# Designing a nanobody against Pcc1

The target is transcription factor Pcc1 from Nitrososphaerota, or possibly one domain of it: MVGHPSRLRIIVETPYSDTILRAIKPELSSLPSRRVRASIQLREGALDLNLDADDLVALRAGLNTFLRWIISLDKCLCLIDAREQEAP

The starting binder is a nanobody: QVQLVETGGGLVQAGGSLRLSCAASGNISGIFSWGWYRQAPGKQRELVAAIYGAFVFAYADSVQGRFTISRDNAKNAVYLQMNSLTPEDTAVYFCNAGRGGGDLDDDDYDYWGQGTQVTVSS

Folding the sequences together gives this model.
């Protein structure tokens, strides 16, 4: 069965985009599947991620992986900022 | 239970614009993600655009730069602004909504609308 190539552009609008980029960029060289390719950059303060996969199954798996990383990092960074703002 | 209702479909000439709307009704706490999918005759359903939480936006390459997804949490609604339409955009468009706190596995409930027809004539 021949897979259908799939490409997504993912835009992440967060105040922590630079920090998240620095955390994720080293992981791009360690992707567990050669069926998924990704690039990430800053564009006008947002994360601009391009995800290219050999088929839809690989695309969804790659998307889920990056979403878990980005959402977890954003939540962690948000909590750190909130803790720093608690001081009167 | 949640019901999704799409509006805004119709017939438009190539180069034109349409804005699709989808609103959720019923017991609608906890919607994390919204998506728009489309299915043309004889083809498999495909993801067009999605928004996850407040700040993650995904677009199929074929619509990048022409379509914009947005959400209004106060109205429990999602929108798709479709510009520079071509006949290849002709399809039934489906609204999708998912619960979940950032976990994307199948344990989250997915809700689907009935679809709205978009027809782009040349």
């Amino acid at each position: 069965m021949v897979g259908h190539p799939s490409r997504l552009r993912i835009i992440v609008e967060t105040p922590y985009s630079d920090t998240i980029l620095r955390a994720i960029k080293p992981e791009l060289s360690s992707l567990p599947s050669r069926r998924v390719r990704a690039s990430i950059q800053l564009r006008e303060g947002a994360l601009d991620l391009n995800l290219d996969a050999d088929d839809l199954v690989a695309l969804r798996a790659g998307l889920n992986t990056f979403l878990r990383w980005i959402i977890s990092l954003d939540k962690c960074l948000c909590l750190i900022d909130a803790r720093e703002q608690e001081a009167p | 239970q949640v019901q999704l209702v799409e509006t805004g479909g119709g017939l438009v000439q190539a180069g034109g614009s349409l804005r699709l709307s989808c609103a959720a009704s019923g017991n609608i706490s906890g919607i994390f993600s919204w998506g728009w999918y489309r299915q043309a005759p004889g083809k498999q359903r495909e993801l067009v655009a999605a928004i996850y939480g407040a700040f993650v936006f995904a677009y199929a390459d074929s619509v990048q730069g022409r379509f914009t997804i947005s959400r209004d949490n106060a109205k429990n609604a999602v929108y798709l602004q479709m510009n520079s339409l071509t006949p290849e955009d002709t399809a039934v468009y489906f609204c999708n909504a998912g619960r979940g706190g950032g976990d994307l596995d199948d344990d989250d409930y997915d809700y689907w609308g009935q679809g709205t027809q978009v027809t782009v004539s040349s």

The site combines a target strand, around Arg7 to Glu13, with a helix bearing hydrophobic Leu63, Leu67 and Ile71 and positively charged Arg68. The binder's CDR2 region pairs with the strand through backbone hydrogen bonds and reaches side chains toward the helix, where CDR1 and CDR3 also touch.

Numbering is sequential along each chain, not an antibody scheme. All structures here are computed rather than measured, so every effect on binding is a prediction. Each trial is compared with the reference, the best design so far.

1. What do F55Y and F57G do together? The variant is predicted to bind far worse. In the reference, binder Phe55 and Phe57 make backbone hydrogen bonds to target Glu13 and Ile11, respectively; the variant has no reliable placement. Flexible glycine may loosen this pairing, though the replacements are not tested separately.

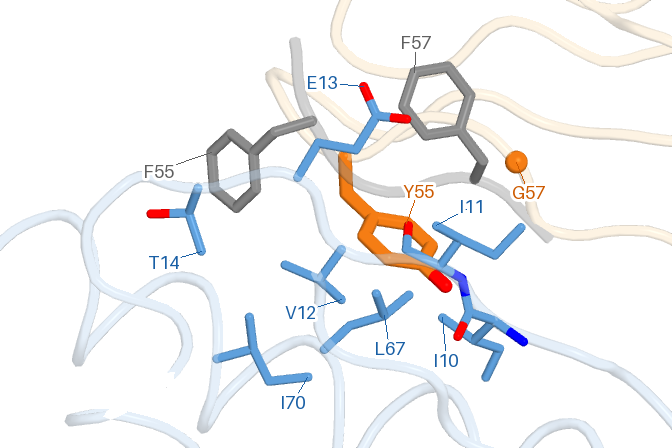
F55Y and F57G on the reference pose near target Ile11, Val12 and Glu13, with old side chains gray, new ones orange and target residues blue. The close-ups each come from a single predicted structure, whose polar contacts are dashed; the text goes by what most predictions agree on, which may be fewer bonds.

2. How do G101A and L104E fare? Predicted binding is about the same, so the reference stays. Binder position 101 makes no consistent contact either way. Glu104 gives up leucine's packing against target Asn64 and Leu67, and binder Asp105 loses its salt bridge to target Arg68, suggesting that these contacts are dispensable here.

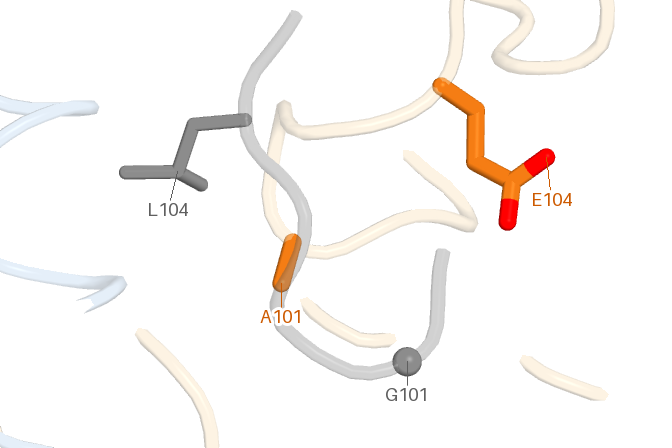
L104E and G101A, with the old binder laid onto the new pose.

3. What happens with Y52Q, A58E and Y59R? Predicted binding is far worse. Binder Tyr52 originally rests against target Leu63 and Leu67, Ala58 grazes target Arg9 and Ile10, and Tyr59 pairs with the backbone of Arg9. No dependable pose remains, perhaps because polar and charged side chains are costly to bury in this largely hydrophobic region.

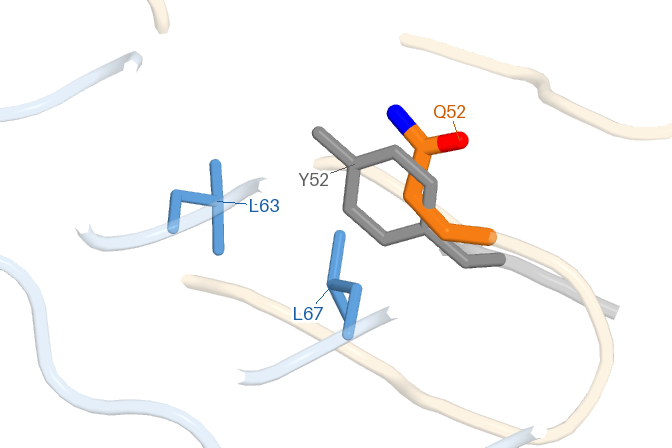
Y52Q on the reference pose, beside target Leu63 and Leu67.

4. Where do F57L and L104Q lead? This design is predicted to bind worse. The binder sits differently: position 57 leaves the target strand for Leu73, Cys76, Leu77 and Ile80, while Gln104 loses leucine's helix contacts. The phenylalanine ring may help hold the original arrangement.

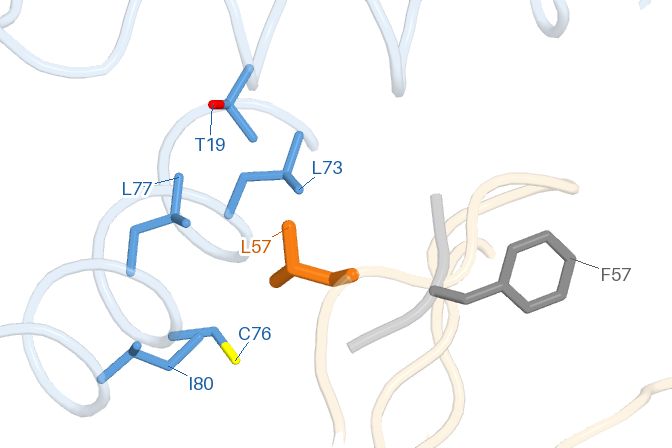
F57L overlaid in the new pose, near target Leu73, Cys76, Leu77 and Ile80.

5. What about F55W, F57N and Y59S? The combination is predicted to bind far worse. All three binder positions hydrogen-bond to the target strand in the reference, and the variant cannot be placed with confidence. Although those bonds use the backbone, side chains probably help keep it aligned.

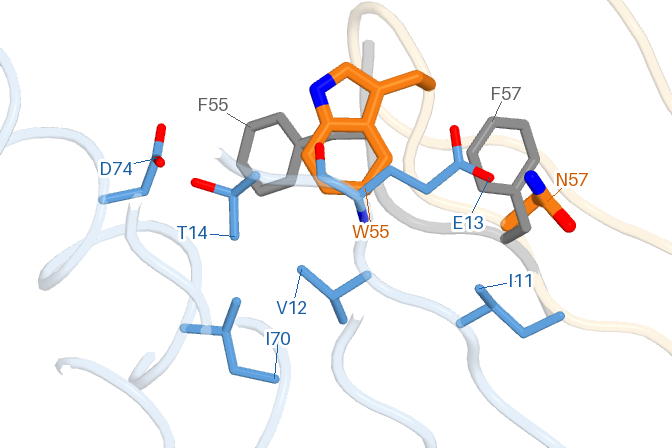
F55W and F57N on the reference pose, near target Ile11, Val12, Glu13 and Asp74.

6. How does the binder respond to A58W and D103E? It is predicted to bind far worse. Binder Ala58 lies close to target Arg9 and Ile10, and Asp103 forms a salt bridge with target Arg68; the variant finds no convincing pose. Since glutamate preserves the charge, crowding by tryptophan seems the likelier cause.

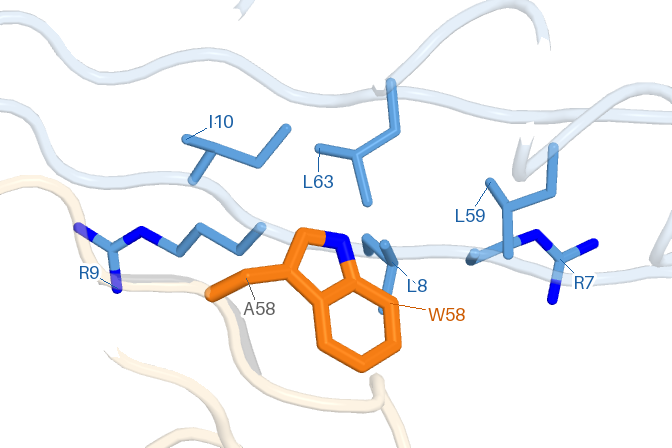
A58W on the reference pose, among target Leu8, Arg9, Ile10 and Leu63.

7. What comes of F32Y and V56M? Predicted binding is essentially unchanged, and neither is kept. Binder Tyr32 retains target Ile71 and adds Leu67, while Met56 retains target Val12 and Leu67 and adds Ile10. Losses in CDR3 may offset these gains: Leu104 leaves target Asn64, and Asp105 no longer bridges to target Arg68.

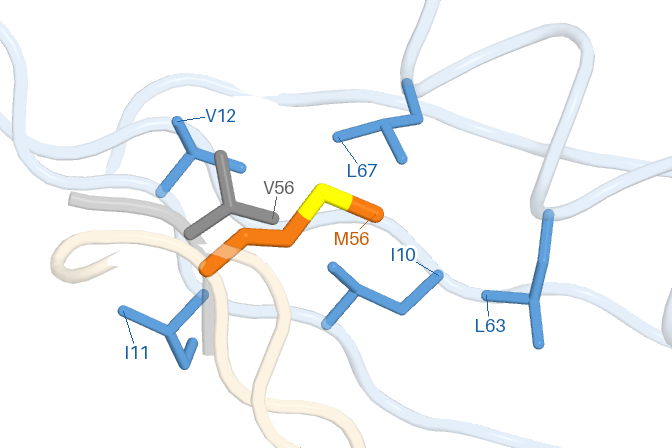
V56M beside target Ile10, Val12 and Leu67.

8. What is the effect of Y52R, Y59T and G102R? The variant is predicted to bind worse. In a different pose, binder Arg52 hydrogen-bonds to target Ser72 and Thr59 to target Arg83, replacing the tyrosines' original contacts. Position 102 still has no regular partner. Arginine plausibly suits the target's Leu63 and Leu67 less well than an aromatic ring does.

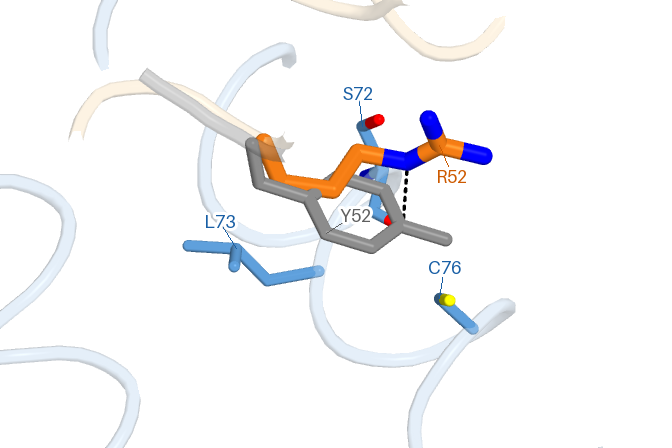
Y52R overlaid in the new pose, near target Ser72, Leu73 and Cys76.

9. How do A58V and G102E fare? The pair is predicted to bind far better, and this design becomes the reference. Where alanine only brushes the strand, binder Val58 nestles against target Leu8, Ile10 and Leu63. Glu102 gives a previously idle position a salt bridge to target Lys75. Elsewhere, binder Gln64 gains a hydrogen bond to target Arg9, while Leu104 leaves target Asn64. Filling a small hydrophobic hollow and pairing charges may both contribute.

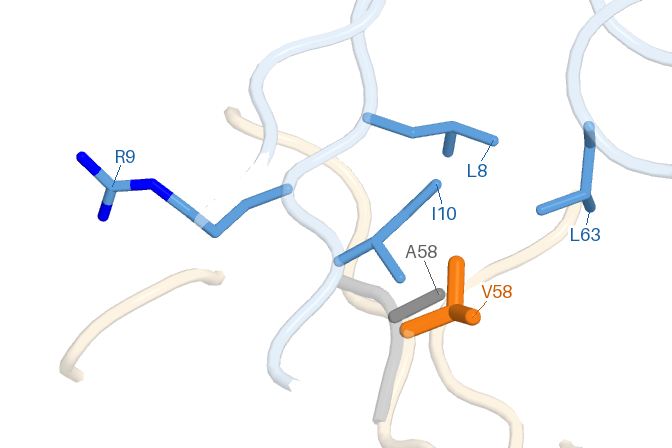
A58V among target Leu8, Arg9, Ile10 and Leu63.

10. What happens with Y52F, D103V and L104E? Predicted binding is better, and all three are carried forward. Binder Phe52 keeps the contact with target Leu67 without tyrosine's hydroxyl. Asp103 has no stable contact in the current reference, whereas Val103 meets target Arg60 and Leu63 and makes a backbone hydrogen bond to Asn64. Glu104 drops leucine's contacts with target Leu67 and Arg68. Binder Glu102 moves from target Lys75 to Asn64 and Arg68, which binder Asp105 releases. The gain may reflect this reseating of CDR3.

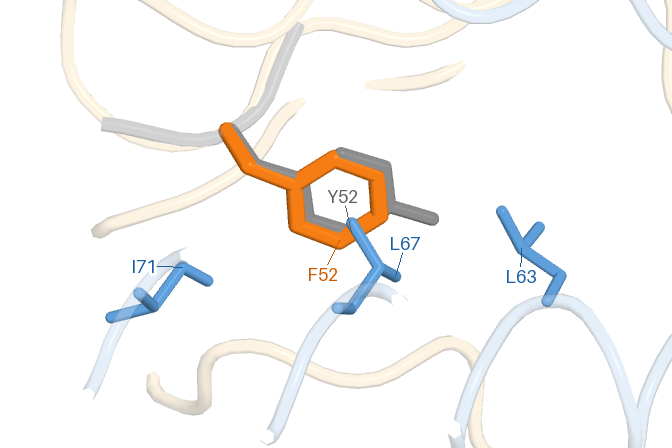
Y52F beside target Leu63, Leu67 and Ile71.

11. What do F55Y and V56I do together? The result is predicted to bind better and becomes the reference. Binder Tyr55 keeps target Val12, Asp74 and the backbone bond to Glu13, but loses Ile71. Ile56 extends valine's contact with target Val12 to Leu67, Ile70 and Ile71, plausibly filling space between strand and helix. Binder Glu104 now touches target Arg60 and Asp106 forms a salt bridge with it, while binder Asp61 loses one with target Arg7.

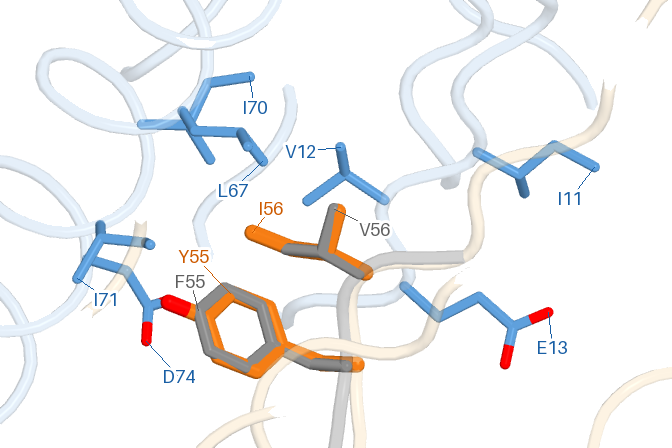
F55Y and V56I near target Val12, Glu13, Leu67, Ile70, Ile71 and Asp74.

12. Where do Y55I, F57G and Y59G lead? Predicted binding is far worse. The aromatic binder residues that pair with target Glu13, Ile11 and Arg9 are all replaced, and the pose becomes uncertain. The glycines probably make this stretch too flexible to hold a strand shape.

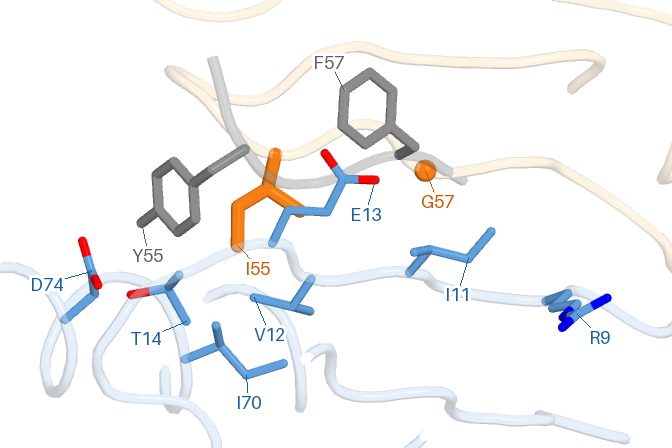
Y55I and F57G on the reference pose, near target Arg9, Ile11, Val12 and Glu13.

13. What about F52V and I56L? This variant is predicted to bind far worse. Binder Phe52 and Ile56 both lean on target Leu67 in the reference, but no trustworthy placement emerges afterward. Both replacements remain hydrophobic, so shape may matter: valine has less reach than phenylalanine, and leucine branches differently from isoleucine.

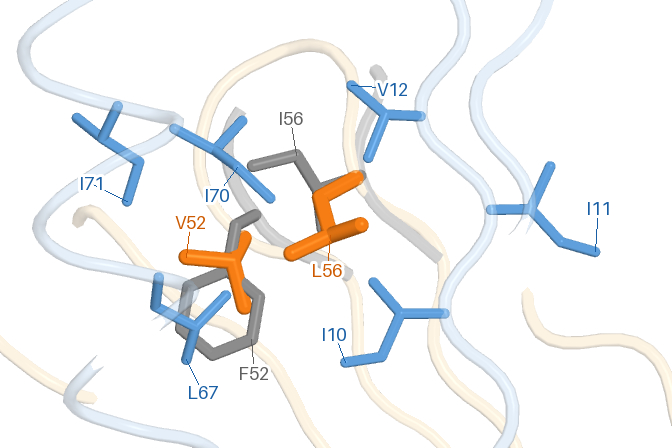
I56L and F52V on the reference pose, near target Val12, Leu67, Ile70 and Ile71.

14. What comes of F52M, I56K and F57V? The design is predicted to bind far worse. The reference's packing on target Val12 and Leu67 and pairing with Ile11 give way to an unresolved pose. Lysine would bring a charge into a hydrophobic patch, though losing the two rings could also contribute.

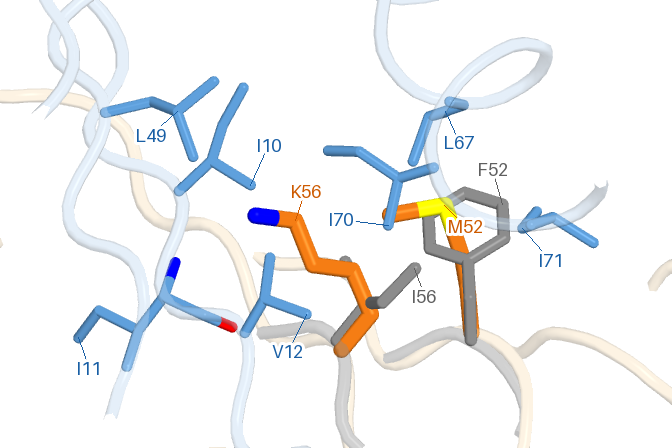
I56K and F52M on the reference pose, near target Val12, Leu49, Leu67 and Ile70.

15. How does the binder respond to I56L and Y59H? It is predicted to bind far worse. Binder Ile56 spans the target's strand and helix, and Tyr59 pairs with target Arg9; the variant has no reliable pose to compare. Leucine recurs from trial 13, which casts suspicion on it without isolating its effect.

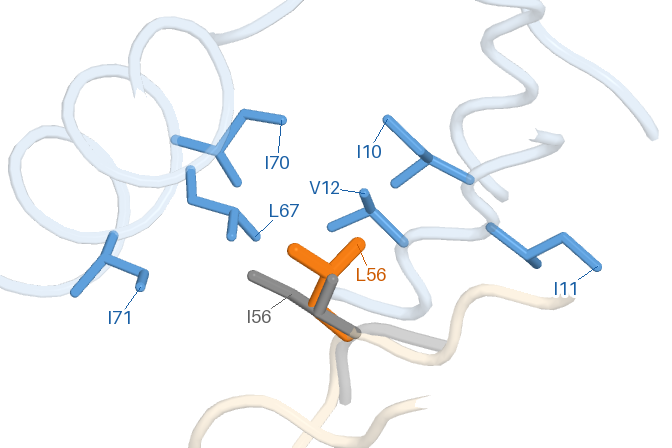
I56L on the reference pose, near target Val12, Leu67, Ile70 and Ile71.

16. What is the effect of V58P and E102F? Predicted binding is far worse. The pose changes, with binder Pro58 touching target Ile80 instead of Leu8, Ile10 and Leu63. Phe102 loses the salt bridge to target Arg68 and merely skims Ala61 and Thr65. Proline may distort the pairing strand, while phenylalanine cannot supply glutamate's charge.

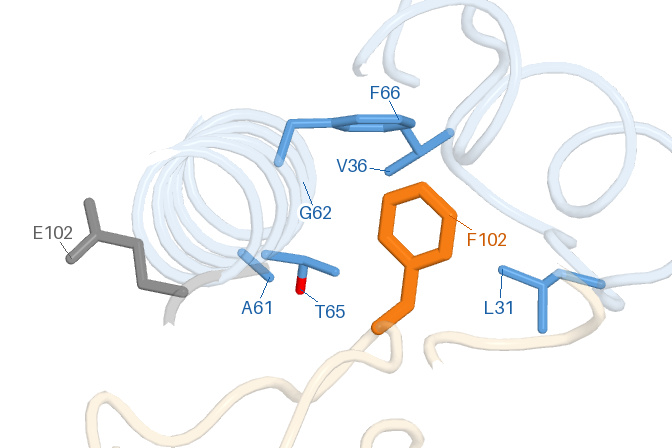
E102F overlaid in the new pose, near target Ala61, Thr65 and Phe66.

The best design comes from trial 11 and carries Y52F, F55Y, V56I, A58V, G102E, D103V and L104E. Its interface is confidently modelled, and it is predicted to bind far better than the start.

Its sequence is: QVQLVETGGGLVQAGGSLRLSCAASGNISGIFSWGWYRQAPGKQRELVAAIFGAYIFVYADSVQGRFTISRDNAKNAVYLQMNSLTPEDTAVYFCNAGRGGEVEDDDDYDYWGQGTQVTVSS

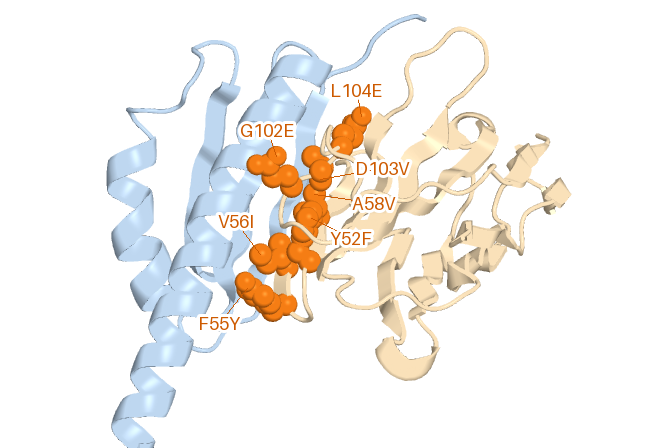
The final complex, with the target pale blue, the binder pale orange and side chains that differ from the start as orange spheres.

What does Pcc1 want from a binder? Because replacements always come in groups, preferences at single positions are inferences. The predictions favor backbone pairing with the target strand through binder positions 55, 57, 59 and 61, with tyrosine or phenylalanine at 55 and with Phe57 and Tyr59 retained. Alongside, they favor closely fitted hydrophobic side chains: an aromatic ring at 52, isoleucine at 56 and valine at 58. In CDR3, they favor Val103 against target Leu63, and acidic Glu102 and Asp106 facing target Arg68 and Arg60. They disfavor designs that put glycine or proline in the pairing strand, remove the ring at 52, place leucine or lysine at 56, or bring charge or great bulk to 58.